The target is an anti-anti-sigma factor from Paenibacillus, or possibly one domain of it.

Target sequence: MHLQVETVFEESEYTIMLKGLVDYSTIDQFSFHPPEQTSQITLDLSEVEFIDSTGIGTILSVIHYAGERQIGVEFEGLNDATQELFETLGVFKIMEALLRERC

Starting binder, a nanobody: EVQLVESGGGLVQPGGSLRLSCAASGGTFDIFYSGWFRQAPGKEREFVAAIVLSSGSTAYADSVKGRFTISADNSKNTAYLQMNSLKPEDTAVYYCAKVSYYHPTDWGQGTLVTVSS

Modelled complex:
Amino acid sequence: MHLQVETVFEESEYTIMLKGLVDYSTIDQFSFHPPEQTSQITLDLSEVEFIDSTGIGTILSVIHYAGERQIGVEFEGLNDATQELFETLGVFKIMEALLRERC
Amino acid sequence: EVQLVESGGGLVQPGGSLRLSCAASGGTFDIFYSGWFRQAPGKEREFVAAIVLSSGSTAYADSVKGRFTISADNSKNTAYLQMNSLKPEDTAVYYCAKVSYYHPTDWGQGTLVTVSS
């Protein structure tokens, strides 16, 4: 049971690629260190095999980090099941609240 | 390392009100948001409300907007959920959650709310 975190930085875009399981058993394997010039963080979830309500904290921590630093956040690779989980757990509504204070 | 204790659940008639509390204790608190979720029997846990602790910004599920109000008292490390105009559909175990940097979401044990005549 593994989580692999791969990061790519290119032209101010910091891409975090999550592979495998994002849940209670793997959450401690998550870390990220965007360079200071980062203007965009992209969370690539295309290789996530499973994510649950405990693993959502990983997603929210990235969003909060970005909001404090005026960094943009985008998702890639959201399948229908993950998008439904995000909607059920309010990820998009919380993201709006975390980023709105910047306007 | 953070312990969350929910309270305020119970049995109430439709149209009634309850106020839930979520007190955090233990550990170091670097918490940036607090939220409430609920799980009805046989269903998945769903979002109810959240408050961003630094700004006071709030978010609500559409099913509870206008009826529920989330608030926080940072001096007591406590979040509250005021639930008004309760409906049978609101029956669930309510969980509070607190999210901090670089840590799993901390969840409480849950408090049962039953709305029934």

The site is mostly helical. The target's L60, L89, I94 and L98 offer a nonpolar surface, bordered by polar and charged residues such as S61, H64, E68 and K93. Numbering runs sequentially along each chain, without an antibody scheme. Every structure and outcome here is a computed prediction, not a laboratory measurement. Each candidate is made from and compared with the template, the best design so far.

Q: The binder's S54, in CDR2, has no steady target contact. How is S54A predicted to compare with the template?

A: It probably underperforms. The candidate has no reliable pose, and the contacts do not explain why losing this hydroxyl matters.

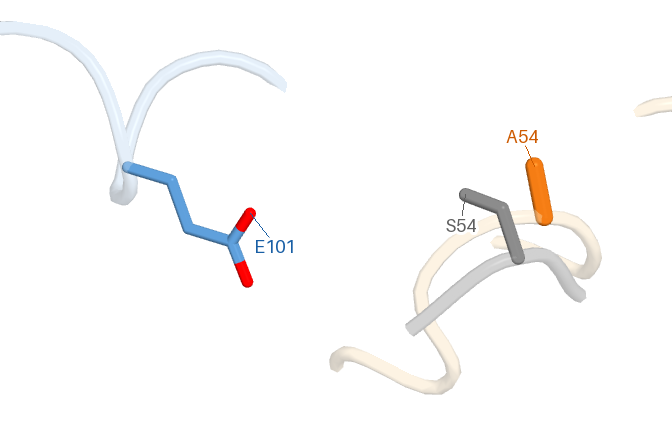
S54A near target E101, with the old side chain gray, the new one orange and target residues blue. These views use one predicted model apiece and draw its polar contacts as dashes; the text goes by what most predictions agree on, which may be fewer bonds.

Q: The binder's F32, in CDR1, rests against target L60, S61, H64 and L98. True or false: F32N weakens predicted binding.

A: True, and the pose becomes uncertain. A small polar amide probably cannot replace a ring covering two leucines.

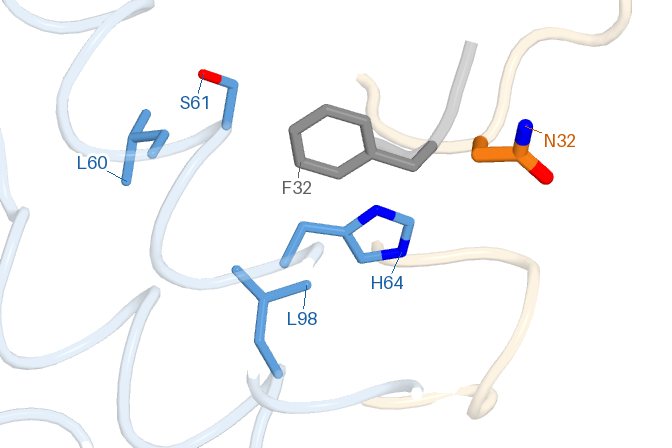
F32N overlaid on the template's pose, with target L60, S61, H64 and L98.

Q: In the binder's CDR3, S100 grazes target S61 and P104 lies against target I27. Does the S100F and P104R candidate lose predicted affinity?

A: Yes, and no dependable pose emerges. The added bulk or the loss of proline's rigidity could be responsible.

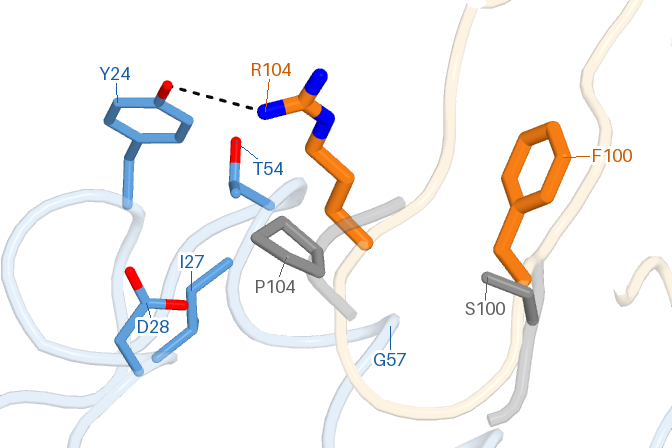
S100F and P104R with target Y24, I27, D28, T54 and G57.

Q: The binder's A50, in CDR2, touches target I94, and its V99, in CDR3, touches target L60. Would A50W with V99S be expected to mature affinity?

A: No, predicted affinity erodes, and the binder's placement is unclear. Tryptophan may crowd I94, while serine gives up a nonpolar contact.

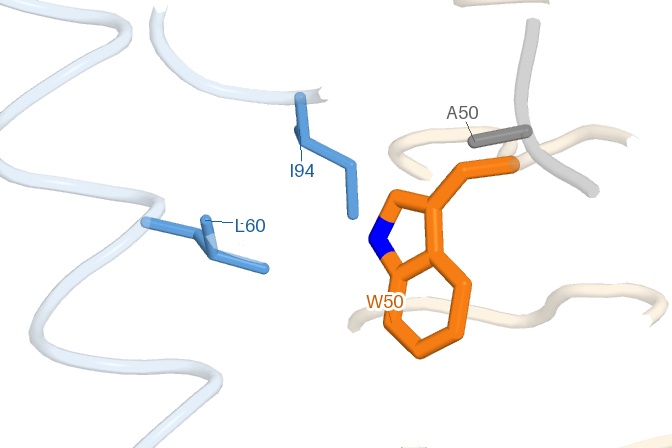
A50W with target L60 and I94.

Q: The binder's F32 and V99 both contact target L60, with F32 also reaching S61, H64 and L98. Do F32V and V99M together give better predicted affinity?

A: No, poorer, with no trustworthy pose. Both replacements are hydrophobic, so shape or reach may matter as well.

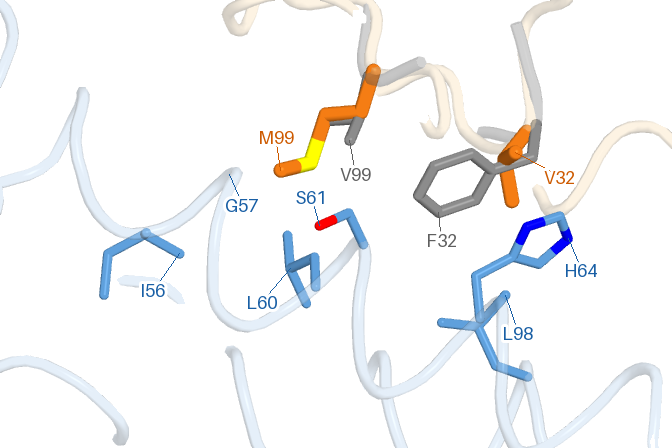
F32V and V99M overlaid on the template's pose, with target I56, G57, L60, S61, H64 and L98.

Q: The binder's A50 meets target I94, and its V99 meets target L60. How should A50L with V99F fare against the template?

A: It probably falls short, and its pose is unresolved. Both side chains grow and may overfill the interface, though neither is tested alone.

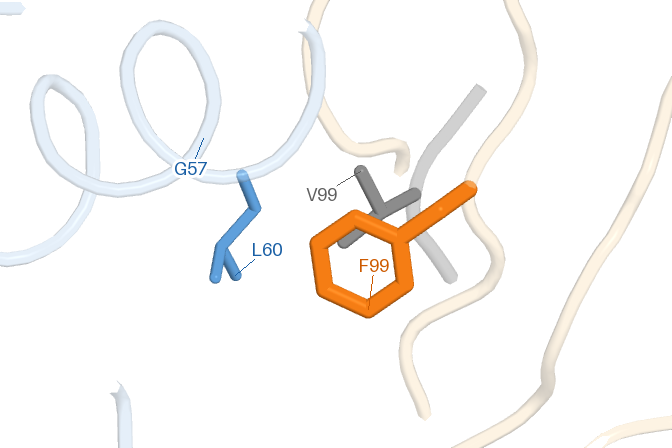
V99F with target G57 and L60.

Q: True or false: V99P, replacing the binder's valine against target L60, makes it a weaker predicted binder.

A: False, it is predicted to be stronger, and V99P enters the template. P99 has no steady target contact, and binder Y101 loses its contact with target Y65, so contacts do not explain the gain. Proline restricts the backbone and may hold CDR3 in a useful shape.

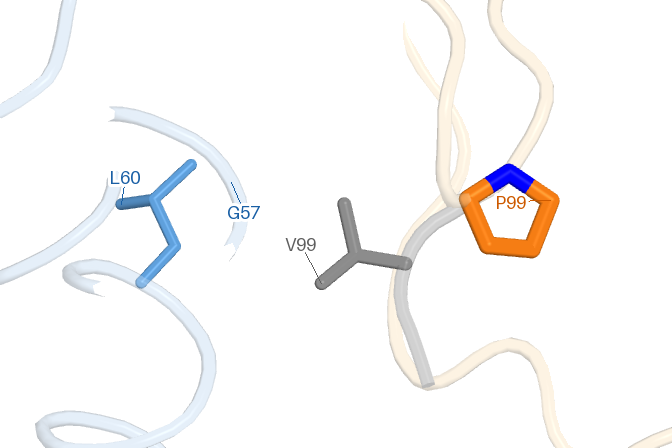
V99P with target G57 and L60.

Q: The binder's S55, in CDR2, now only brushes target E101. Is S55A expected to lose affinity?

A: Yes, by a wide margin, and no credible pose remains. So faint a contact hardly accounts for this. The hydroxyl may help organize the loop.

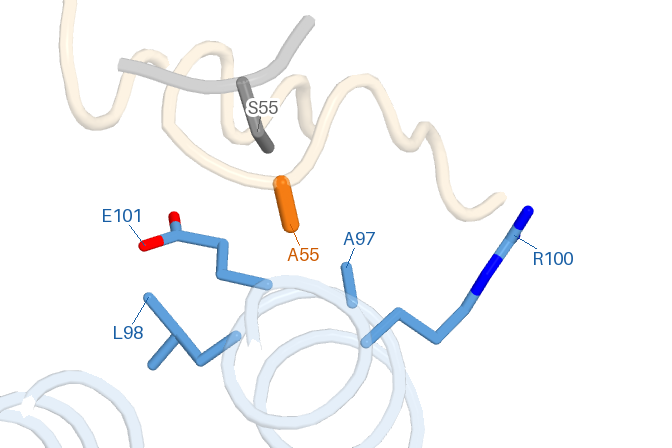
S55A overlaid on the template's pose, with target A97, L98, R100 and E101.

Q: The binder's S57, in CDR2, touches target A97, while its Y101, in CDR3, skims target I94. Would S57N with Y101F count as affinity-maturing in the predictions?

A: Yes, the predicted gain is large, and both join the template. Binder N57 lies against target A97 and R100 and hydrogen-bonds to their backbones. Binder F101 meets target S61, and binder S55 gains contact with target R102. The longer amide plausibly anchors CDR2 near the helix end, but the two mutations share the credit.

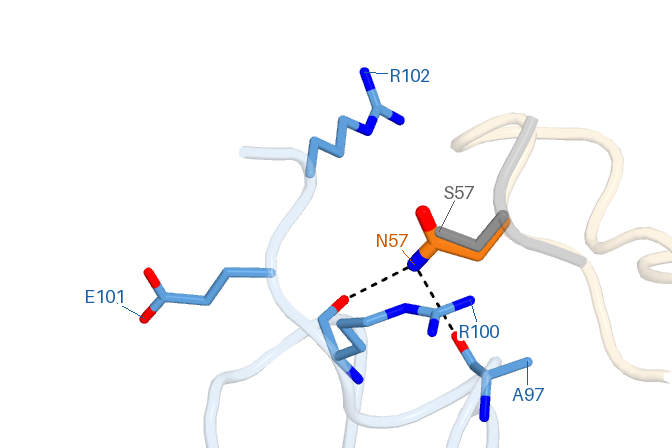
S57N with target A97, R100, E101 and R102.

Q: The binder's F32 covers target L60, S61, H64 and L98, and its Y102, in CDR3, grazes target D28. Does F32L with Y102D improve predicted affinity?

A: No, it is poorer. Binder L32 keeps only H64 and L98, and D102 finds no steady partner. Reduced coverage may be the cost, as may placing an acid near the target's D28.

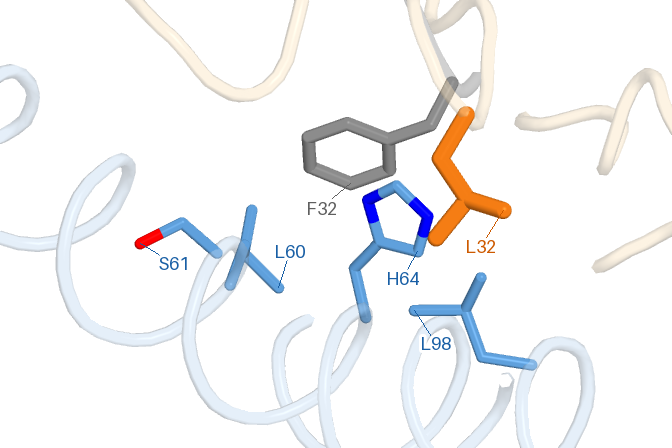
F32L with target L60, S61, H64 and L98.

Q: The binder's F32 sits on that same patch, and its F101 touches target S61. How is F32L with F101L predicted to compare with the template?

A: It probably does worse. Binder L32 contacts target H64 and E68, while L101 has no lasting contact. Binder Y33 also loses target L60, and binder A50 loses target I94. Leucine seems unable to supply the packing of one or both rings.

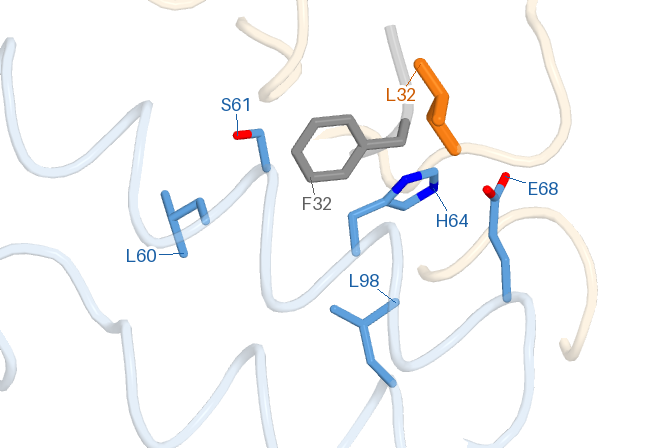
F32L with target L60, S61, H64, E68 and L98.

Q: The binder's T58, in CDR2, has a backbone hydrogen bond with target R100, and its P104 touches target Y24. True or false: T58Y with P104I weakens predicted binding.

A: True, greatly. The pose shifts, and neither new residue holds a contact. Binder F32 leaves target L60, and binder S54 and S55 lose a backbone hydrogen bond and a packing contact, respectively, with target R102. Either mutation might distort its loop.

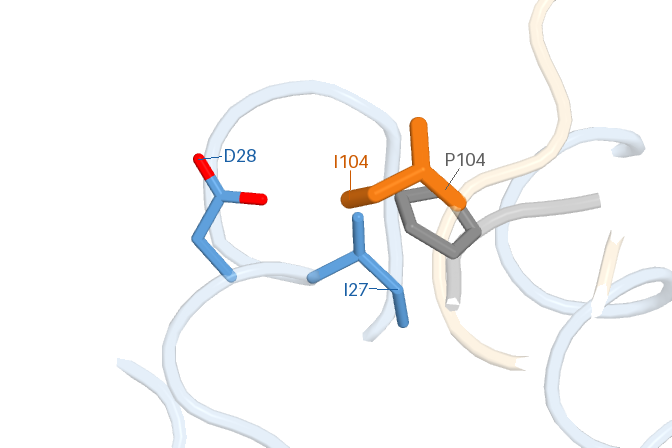
P104I with target I27 and D28, the template overlaid on the candidate's pose.

Q: The binder's N57 lies against target A97 and R100 and hydrogen-bonds to both backbones. Does N57H lose predicted affinity?

A: Yes, a great deal. Histidine still touches both but keeps only the bond to A97. The pose moves, binder F32 loses target L60 and S61, and binder S54 loses its bond with target R102. The bulkier ring probably cannot reproduce the amide's bonding geometry.

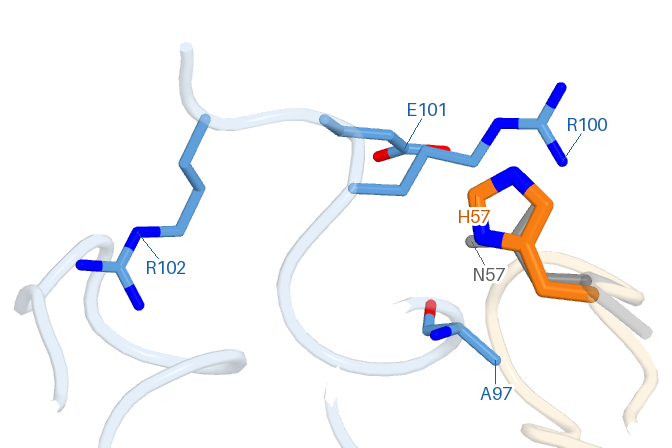
N57H with target A97, R100, E101 and R102.

Q: The binder's Y33, in CDR1, contacts target L60, and its Y102 just reaches target D28. Would Y33M with Y102G be expected to mature affinity?

A: Yes, predicted affinity rises, and both are carried forward. Binder M33 settles against target I94, and G102 forms a backbone hydrogen bond with target T58, although binder P104 loses target Y24. Flexible methionine may suit the nonpolar surface, and glycine may let CDR3 approach closer. Their contributions cannot be separated.

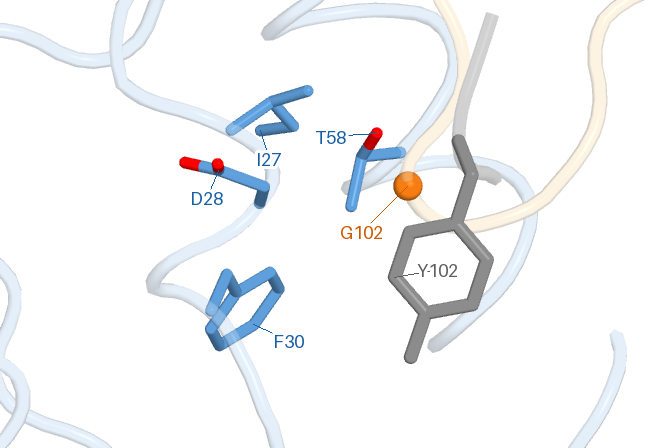
Y102G with target I27, D28, F30 and T58.

Q: The binder's F32 still spans target L60, S61, H64 and L98. Does F32T give better predicted affinity than the template has?

A: No, much poorer. Binder T32 offers just a hydrogen bond to H64. Binder M33 and P104 gain target L98 and Y24, respectively, while binder A50 and W107 lose target I94 and S53. The polar bond apparently cannot make up for the ring's broad packing.

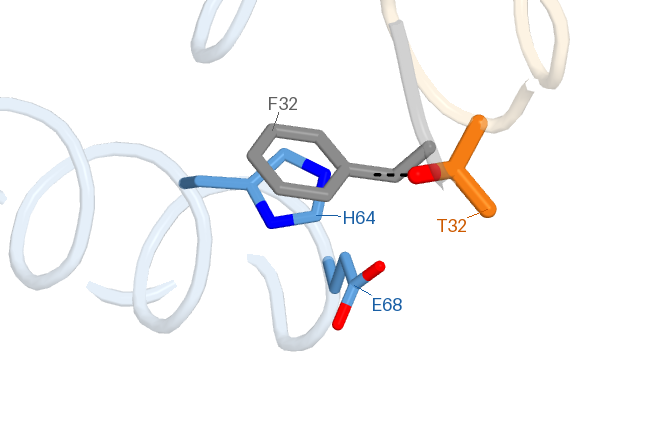
F32T with target H64 and E68, the template overlaid on the candidate's pose.

Q: In the binder's CDR2, A50 touches target I94 and A59 touches target K93. How should A50R with A59E fare against the template?

A: It probably does far worse, and no convincing pose is found. Glutamate could in principle pair with K93, but a large, charged arginine against I94 is a likely problem. Neither is tested alone.

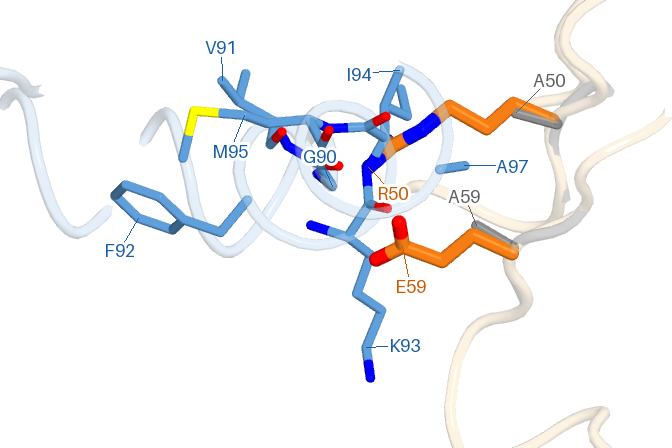
A50R and A59E overlaid on the template's pose, with the target's G90 to M95 and A97.

Q: The binder's G102 has a backbone hydrogen bond with target T58. True or false: G102A weakens predicted binding.

A: True. Binder A102 makes no steady contact, so the bond is gone. Even a methyl group may obstruct the close approach or backbone shape that glycine allows.

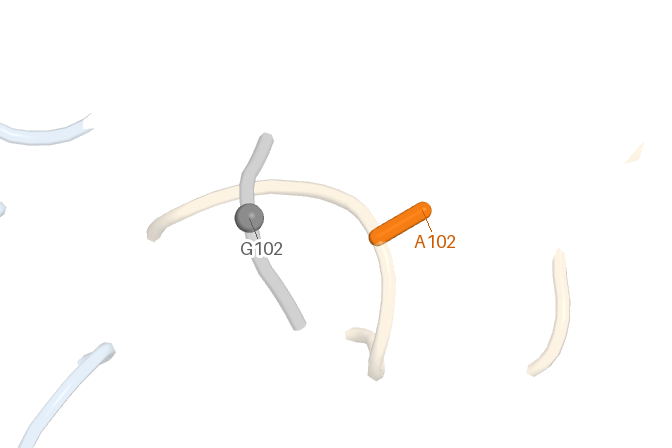
G102A, with the template overlaid on the candidate's pose and no target residue near enough to draw.

The best design overall carries Y33M, S57N, V99P, Y101F and Y102G. It is predicted to bind far better than the starting nanobody, with a confidently modelled interface.

Final sequence: EVQLVESGGGLVQPGGSLRLSCAASGGTFDIFMSGWFRQAPGKEREFVAAIVLSSGNTAYADSVKGRFTISADNSKNTAYLQMNSLKPEDTAVYYCAKPSFGHPTDWGQGTLVTVSS

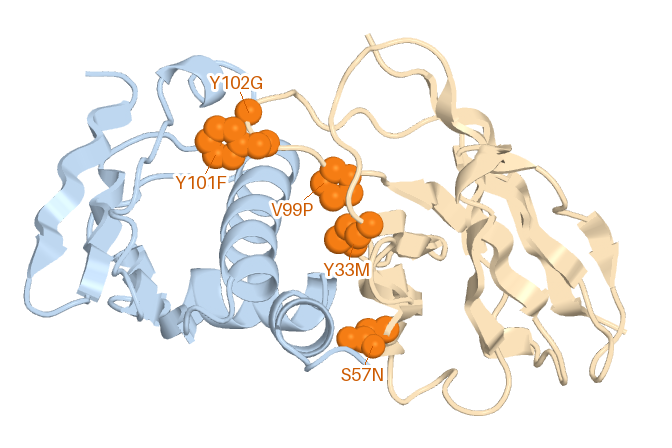
The final complex, with the target pale blue, the binder pale orange and the side chains changed from the start as orange spheres.

The predictions favor well-fitted nonpolar side chains over the target's helices. Binder F32 covers target L60, S61, H64 and L98, and every candidate replacing that ring fares worse. Binder M33 and A50 meet target I94, and V52 meets target A97 and L98. Framework positions, left unchanged throughout, extend the interface: binder F37 and F47 contact target L89, and binder D62 forms a salt bridge with target K93.

In CDR2, the predictions favor small polar residues. Binder N57 bonds to the backbones of target A97 and R100, binder T58 has a backbone bond with R100, and binder S54 and S55 engage target R102. In CDR3, they favor proline at 99 against target G57, phenylalanine at 101 against target F30, F32, T58, S61 and V62, and glycine at 102 for a backbone bond with target T58.

They argue against shrinking binder position 32, removing the hydroxyls at 54 or 55, placing histidine at 57 and adding even a methyl at 102. Enlarging A50 or replacing P104 also looks unfavorable, though those mutations appear only alongside others.